# Shaping a nanobody against a DUF6455 protein

The target was a DUF6455 domain-containing protein from Alphaproteobacteria. Its binding site lay mostly on helices, where leucine, methionine and alanine formed a nonpolar surface interspersed with charged side chains.

Target sequence: MGLMKRLDERAGLMGRMMRTVGADDAMPSGMMLETAMRKAASRCLGCERPADCAHWLEAHEDGAAHAPDFCPNGDLFAAWTGQAKA

Starting nanobody: EVQLVESGGGLVQPGGSLTLSCAASGFSSSTFYTAWYRQAPGKKRELVAAILLDEYAAYMDSVKGRFTISRDNAKNSVYLQMNSLRAEDTAVYYCARRDYRGPEYSSWGQGTLVTVSS

This is the structural model for those sequences.
């Protein structure tokens, strides 16, 4: 998969993940969000499990308290929502 | 409601240049992901270039080195600089944006026509 299709796929997956765990409602605004999202995008682009991510998202269309353990942005999203993992 | 407005299309000779703009109104948040697509008559719409957060840009192979995508967050705008244009670049060009809910929640513009003709 070329880089262009990788960007398109990962933007979609990251957005869906944020929506699924409620991070889109809890994220900061302004420059704080921009800085955090650049780091989140870098982590997601380096993730080697996009198919597992897509399958997990399909299984959790109604929502979830936490991102799956393999998601490199799980801790970020939990920090925004205030739902730290045990 | 959100409206995307593409502009900058026109008629150019092969080897010419155009700058396309994608501006949004009614958005309350900064652009997350923007892509330029194009569709020539009788062909499938194809992804030409994409930018994620003004840092990660990528292009289809046939436009690499000729097209540059960029984001100006202060103007809430994304641009596609097209250089060394060829007849096969003739198409209606569309910008699309993804919000944080995934690809199903894209906003699309109406398109701007680019014609490359000798």
């Amino acid at each position: 998969m070329g880089l262009m299709k990788r960007l398109d796929e990962r933007a979609g997956l990251m957005g869906r993940m944020m929506r699924t765990v409620g991070a889109d409602d809890a994220m900061p605004s302004g420059m704080m969000l921009e800085t955090a999202m650049r780091k989140a995008a870098s982590r997601c682009l380096g993730c080697e499990r996009p198919a597992d991510c897509a399958h997990w998202l399909e299984a959790h269309e109604d929502g979830a308290a936490h991102a799956p353990d393999f998601c490199p942005n799980g801790d970020l999203f939990a920090a925004w929502t205030g739902q730290a993992k045990a | 409601e959100v409206q995307l407005v593409e502009s900058g299309g026109g008629l150019v000779q092969p080897g010419g240049s155009l700058t396309l703009s994608c501006a949004a109104s009614g958005f309350s948040s900064s652009t997350f992901y923007t892509a330029w697509y194009r569709q020539a008559p009788g062909k499938k719409r194809e992804l030409v270039a994409a930018i994620l957060l003004d840092e990660y840009a990528a292009y289809m192979d046939s436009v690499k080195g000729r097209f540059t995508i960029s984001r100006d967050n202060a103007k809430n705008s994304v641009y596609l600089q097209m250089n060394s244009l060829r007849a096969e670049d003739t198409a209606v060009y569309y910008c699309a944006r993804r919000d944080y809910r995934g690809p199903e929640y894209s906003s699309w513009g109406q398109g701007t026509l680019v014609t490359v003709s000798s």

Numbering runs sequentially along each chain and follows no antibody scheme. All structures and binding outcomes here were computed, and none was measured. Each mutant was built from, and compared with, the best design so far, called the working design.

## Charged contacts and the CDR3 loop

Arginine in place of the binder's Glu55 left the predicted stability of the complex about unchanged. This CDR2 glutamate had formed a salt bridge with target Arg38, whereas arginine put a like charge beside it. The tolerance for charge reversal suggested that the bridge contributed little. Glu55 stayed.

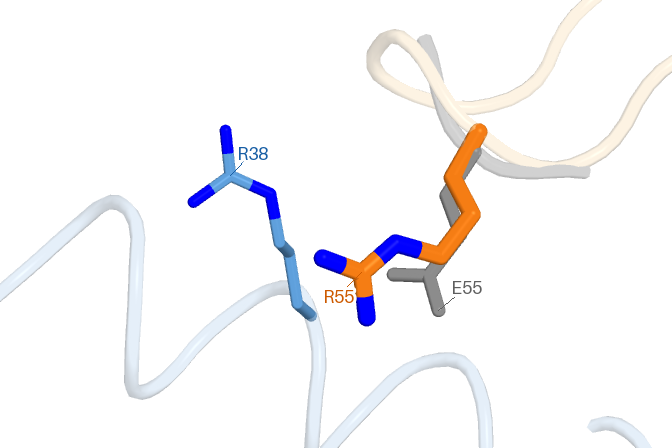
Arginine (orange) in place of Glu55 (gray), with target Arg38 (blue). Only one of the repeated predictions is pictured each time, with dashes for its possible hydrogen bonds; the text follows the consensus of the predictions, so the two can differ.

For tyrosine in place of Arg98, the prediction was far worse. The CDR3 arginine had paired with target Asp8 and lain against Ala11 and Gly12, small residues that leave the helix surface accessible. The mutant could not be placed reliably, so lost charge and an ill-fitting ring remained only possible explanations.

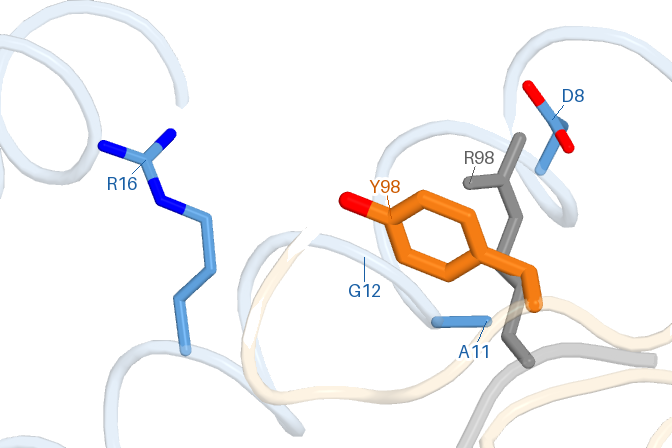
Tyrosine in place of Arg98, overlaid on the earlier pose, with target Asp8, Ala11, Gly12 and Arg16.

Tryptophan in place of Tyr59, together with arginine in place of Tyr100, seemed to hurt predicted binding. Position 59 only grazed target Met4 either way. Tyr100 had rested on target Met27 and Met37; arginine kept Met27 and reached Met18 and Asp24, but left Met37. The backbone of binder Arg101 gained a hydrogen bond to target Arg19, while binder Arg71 lost its salt bridge to Glu34. A ring may have suited the methionines better, but neither change was tested alone.

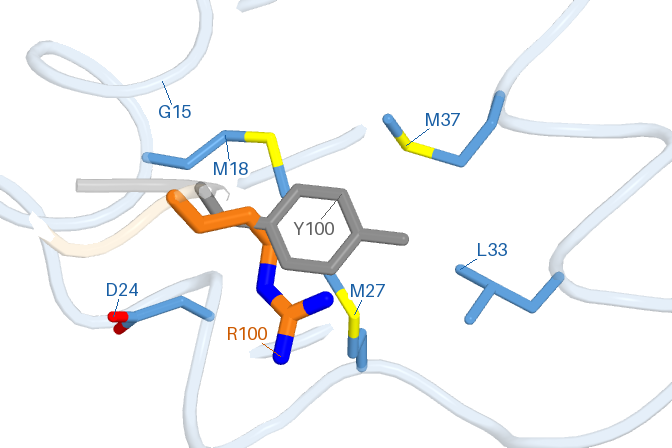
Arginine in place of Tyr100, with target Met18, Asp24, Met27 and Met37.

## The target helix around Asp8

Glycine in place of Tyr33 was predicted to destabilize the complex greatly. This CDR1 tyrosine had covered target Leu7, Asp8 and Ala11 and made a hydrogen bond to Asp8. The mutant had no dependable binding mode, plausibly because glycine removed the whole side chain and loosened the backbone.

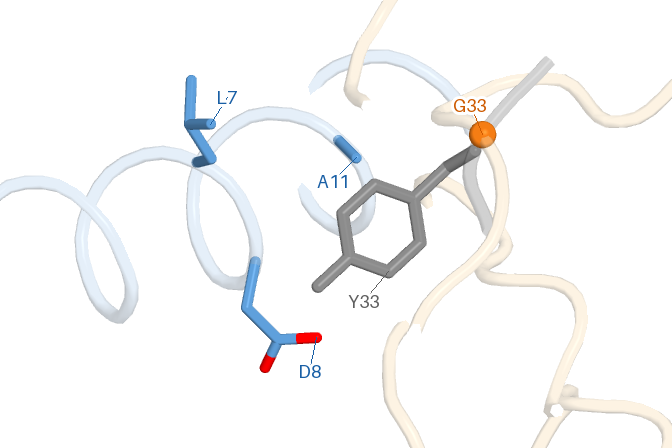
Glycine in place of Tyr33, overlaid on the earlier pose, with target Leu7, Asp8 and Ala11.

Isoleucine in place of Arg98 was computed to be far worse. Its position on the target was uncertain. Short, branched and uncharged, isoleucine could not pair with target Asp8 and probably lacked arginine's reach across Ala11 and Gly12.

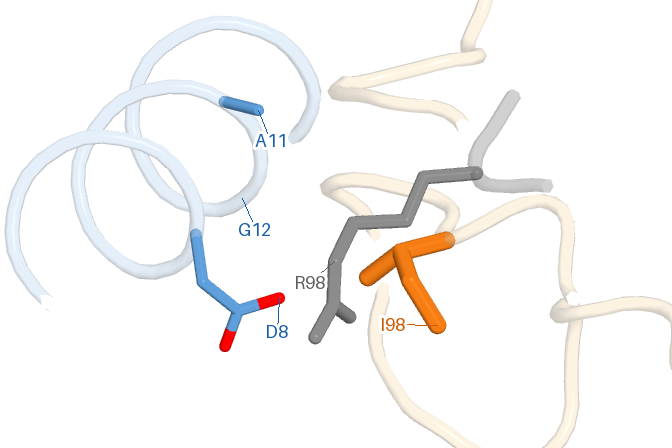
Isoleucine in place of Arg98, overlaid on the earlier pose, with target Asp8, Ala11 and Gly12.

Histidine in place of Tyr33 appeared to hurt modelled binding severely. Again no trustworthy arrangement emerged. Although histidine is aromatic and can form hydrogen bonds, its smaller, more polar ring may have failed to cover target Leu7 and Ala11 while reaching Asp8. The starting nanobody remained the working design.

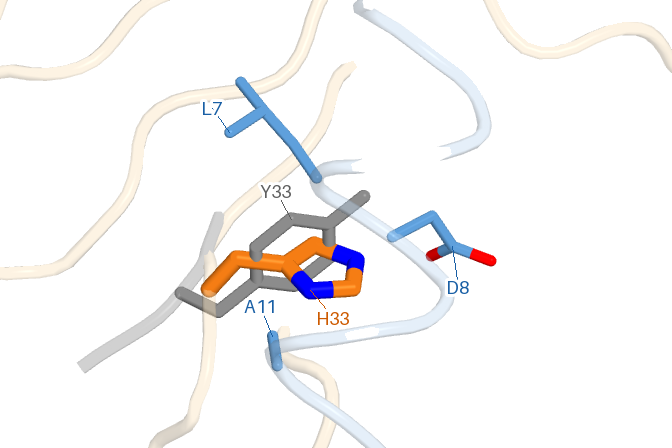
Histidine in place of Tyr33, overlaid on the earlier pose, with target Leu7, Asp8 and Ala11.

## CDR2 and the methionine patch

Tyrosine in place of Asp54, with aspartate in place of Ala57, stabilized the modelled complex. Position 54 gave up its salt bridge to target Arg38 and found no lasting partner, while position 57 still only brushed Leu3 and Leu7. Binder Phe32 exchanged target Met37 for Met18, binder Tyr56 left Ser42, and binder Arg71 lost its bridge to Glu34. These contacts did not explain the gain. Both changes entered the working design.

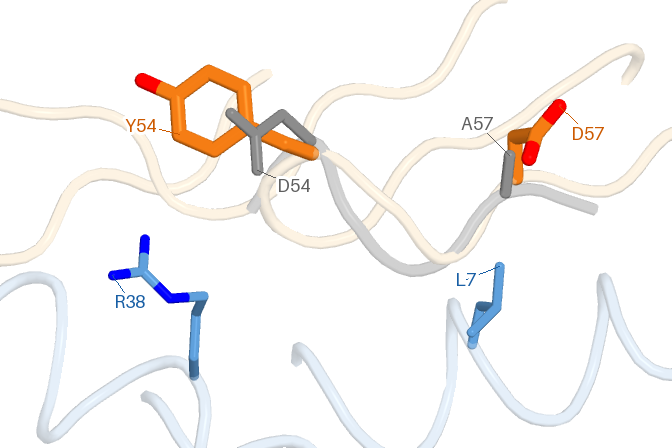
Tyrosine in place of Asp54 and aspartate in place of Ala57, with target Leu7 and Arg38.

With leucine in place of Phe32, the prediction was worse. The CDR1 ring had spanned target Ala11, Met14 and Met18, but leucine reached only Ala11. Other contacts shifted too, including the return of a salt bridge between binder Arg98 and target Asp8 that the working design had lost. Nonpolar character alone seemed insufficient without the size to reach the methionines, and Phe32 stayed.

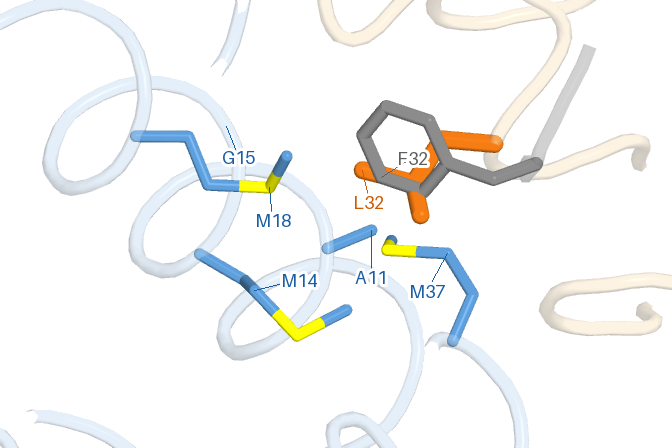
Leucine in place of Phe32, with target Ala11, Met14, Met18 and Met37.

Phenylalanine in place of Tyr33, combined with isoleucine in place of Tyr100, seemed to weaken predicted binding. Phenylalanine preserved the packing but lost the hydrogen bond to target Asp8. Isoleucine retained target Met27, Leu33 and Met37 and added Met18 and Asp24, while binder Phe32 lost Met18. Salt bridges gained elsewhere did not compensate. The missing hydroxyl was a plausible cause, though the pairing left this open, and both changes were dropped.

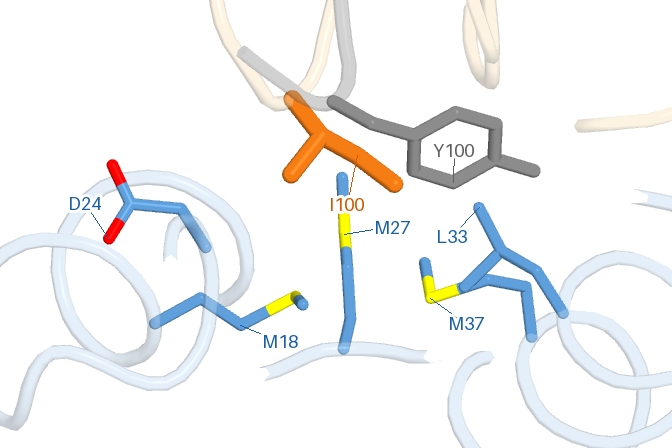
Isoleucine in place of Tyr100, with target Met18, Asp24, Met27, Leu33 and Met37.

## Along the target's N-terminal helix

Phenylalanine in place of Arg98 sharply destabilized the predicted complex. In this working design arginine lay on target Ala11 and Gly12 without the Asp8 bridge, yet replacing it still left no reliable binding geometry. Its slender, flexible shape may therefore have mattered alongside its charge.

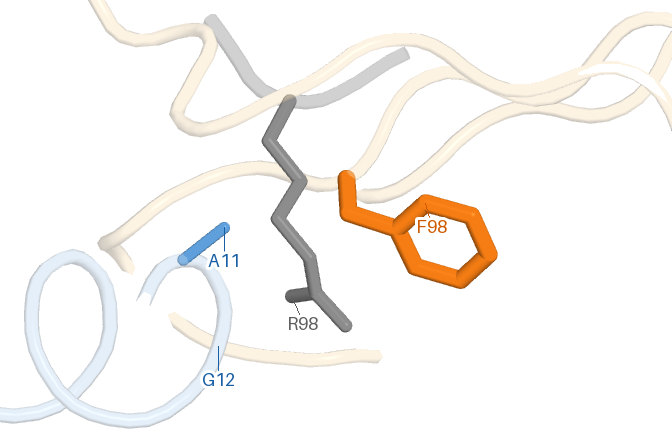
Phenylalanine in place of Arg98, overlaid on the earlier pose, with target Ala11 and Gly12.

Isoleucine in place of Ala58 came out far worse in the calculations. Alanine had fitted against target Leu3 and Met4; isoleucine kept only Leu3, and the nanobody shifted. Binder Phe27 and Ser29 found new contacts, but Phe32 lost target Met18 and Tyr33 lost target Ala11. The branched side chain probably needed more room than this spot offered, so alanine stayed.

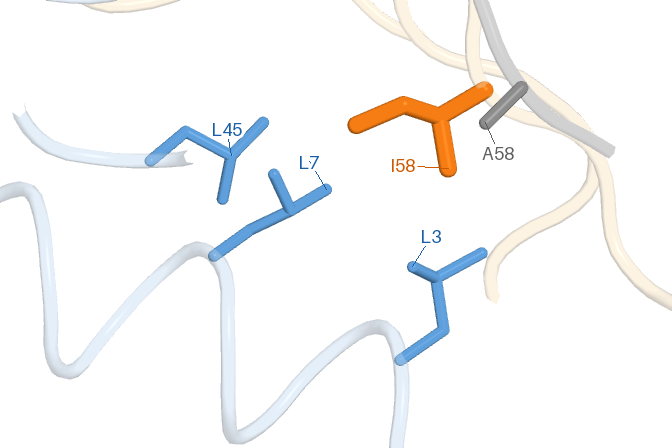
Isoleucine in place of Ala58, with the old binder overlaid on the new pose beside target Leu3, Leu7 and Leu45.

Tyrosine in place of Ser106 seemed to help predicted binding. Neither residue at this CDR3 position held a consistent target contact, although binder Tyr56 gained packing against target Ala41 and Ser42. The benefit may have been indirect, perhaps through the conformation of the loop. Tyr106 joined the working design.

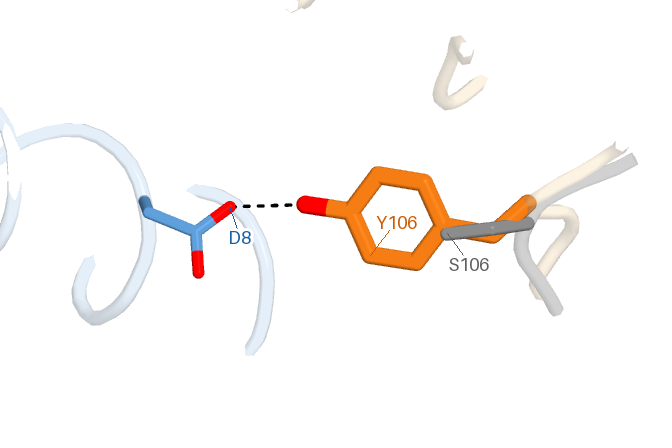
Tyrosine in place of Ser106, with target Asp8.

Tyrosine in place of Glu55, together with leucine in place of Arg98, was predicted to destabilize the complex. Position 55 traded its salt bridge for packing against target Arg38, and leucine kept target Ala11 but lost Gly12. Earlier mutants made position 98 the likelier cause, though this pair could not establish that. Neither change was kept.

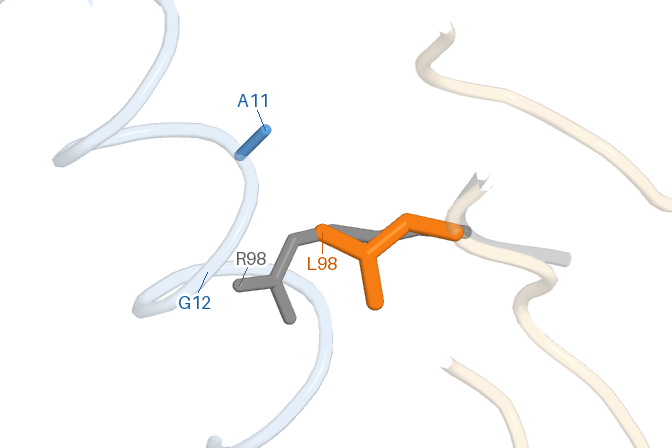
Leucine in place of Arg98, with target Ala11 and Gly12.

For phenylalanine in place of Tyr33, now alone, the computed result was far worse. The ring still covered target Leu7, Asp8 and Ala11, but the hydrogen bond to Asp8 disappeared, and contacts gained elsewhere did not make up for it. Since only the hydroxyl had been removed, that bond was probably important, consistent with the glycine and histidine mutants. Tyr33 stayed.

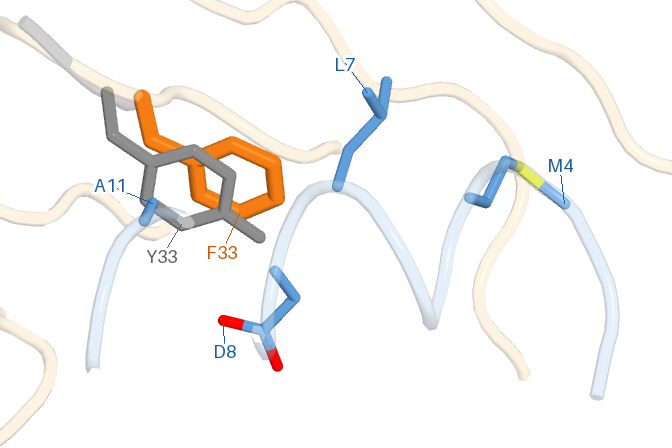
Phenylalanine in place of Tyr33, with target Met4, Leu7, Asp8 and Ala11.

## CDR2 and CDR3 across the helices

Aspartate in place of Tyr54, with arginine in place of Gly102, appeared to help modelled binding. The restored aspartate took over the salt bridge to target Arg38 from binder Glu55. Gly102 had skimmed target Arg19, whereas arginine found no regular partner. Binder Asn73 and Tyr100 gained hydrogen bonds to target Glu34. These polar contacts may have helped, but the credit could not be assigned to either change. Both were carried forward.

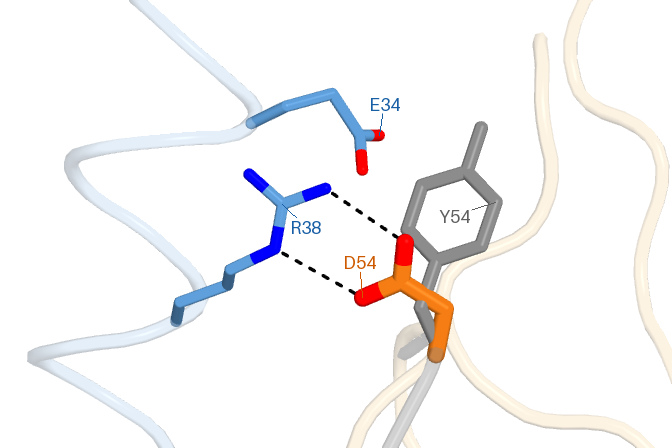
Aspartate in place of Tyr54, with target Glu34 and Arg38.

Glycine in place of Arg98 greatly destabilized the computed complex. No side chain remained to cover target Ala11 and Gly12, and the nanobody could not be positioned with confidence. Excess bulk was thus unlikely to explain every loss at this position. Arginine was retained.

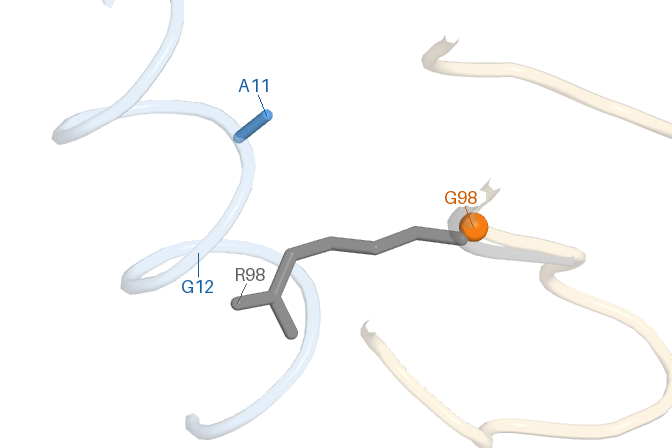
Glycine in place of Arg98, with target Ala11 and Gly12.

## The whole interface

The best design overall carried aspartate in place of Ala57, arginine in place of Gly102 and tyrosine in place of Ser106, and was predicted to bind far better than the starting nanobody. In its model, Tyr106 made a hydrogen bond to target Asp8 that had not been evident when the change was introduced.

Final nanobody: EVQLVESGGGLVQPGGSLTLSCAASGFSSSTFYTAWYRQAPGKKRELVAAILLDEYDAYMDSVKGRFTISRDNAKNSVYLQMNSLRAEDTAVYYCARRDYRRPEYYSWGQGTLVTVSS

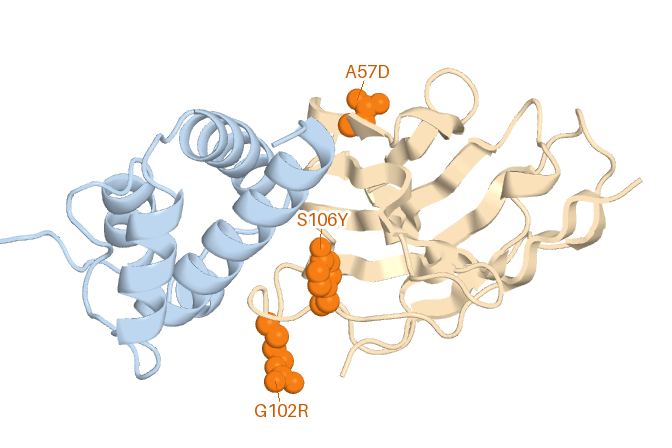
The final complex, with the target pale blue, the binder pale orange and side chains that differ from the start as orange spheres.

Along the target's N-terminal helix, the predictions favored tyrosine at binder position 33, offering both a ring and a hydroxyl for target Asp8. They also favored a long arginine at 98 across target Ala11 and Gly12, phenylalanine at 32 reaching Met14 and Met18, a small alanine at 58 beside Leu3 and Met4, and tyrosine over serine at 106.

Support for tyrosine at 100 against the methionines, and aspartate at 54 opposite target Arg38, was less certain because it came from paired changes, and one improved mutant lacked that aspartate. Binder Leu52, Leu53 and Tyr56 supplied further packing but were never varied, while position 55 tolerated a charge reversal. The predictions argued against replacing Arg98, removing the hydroxyl or ring of Tyr33, shrinking Phe32 or crowding position 58, even when new contacts appeared elsewhere.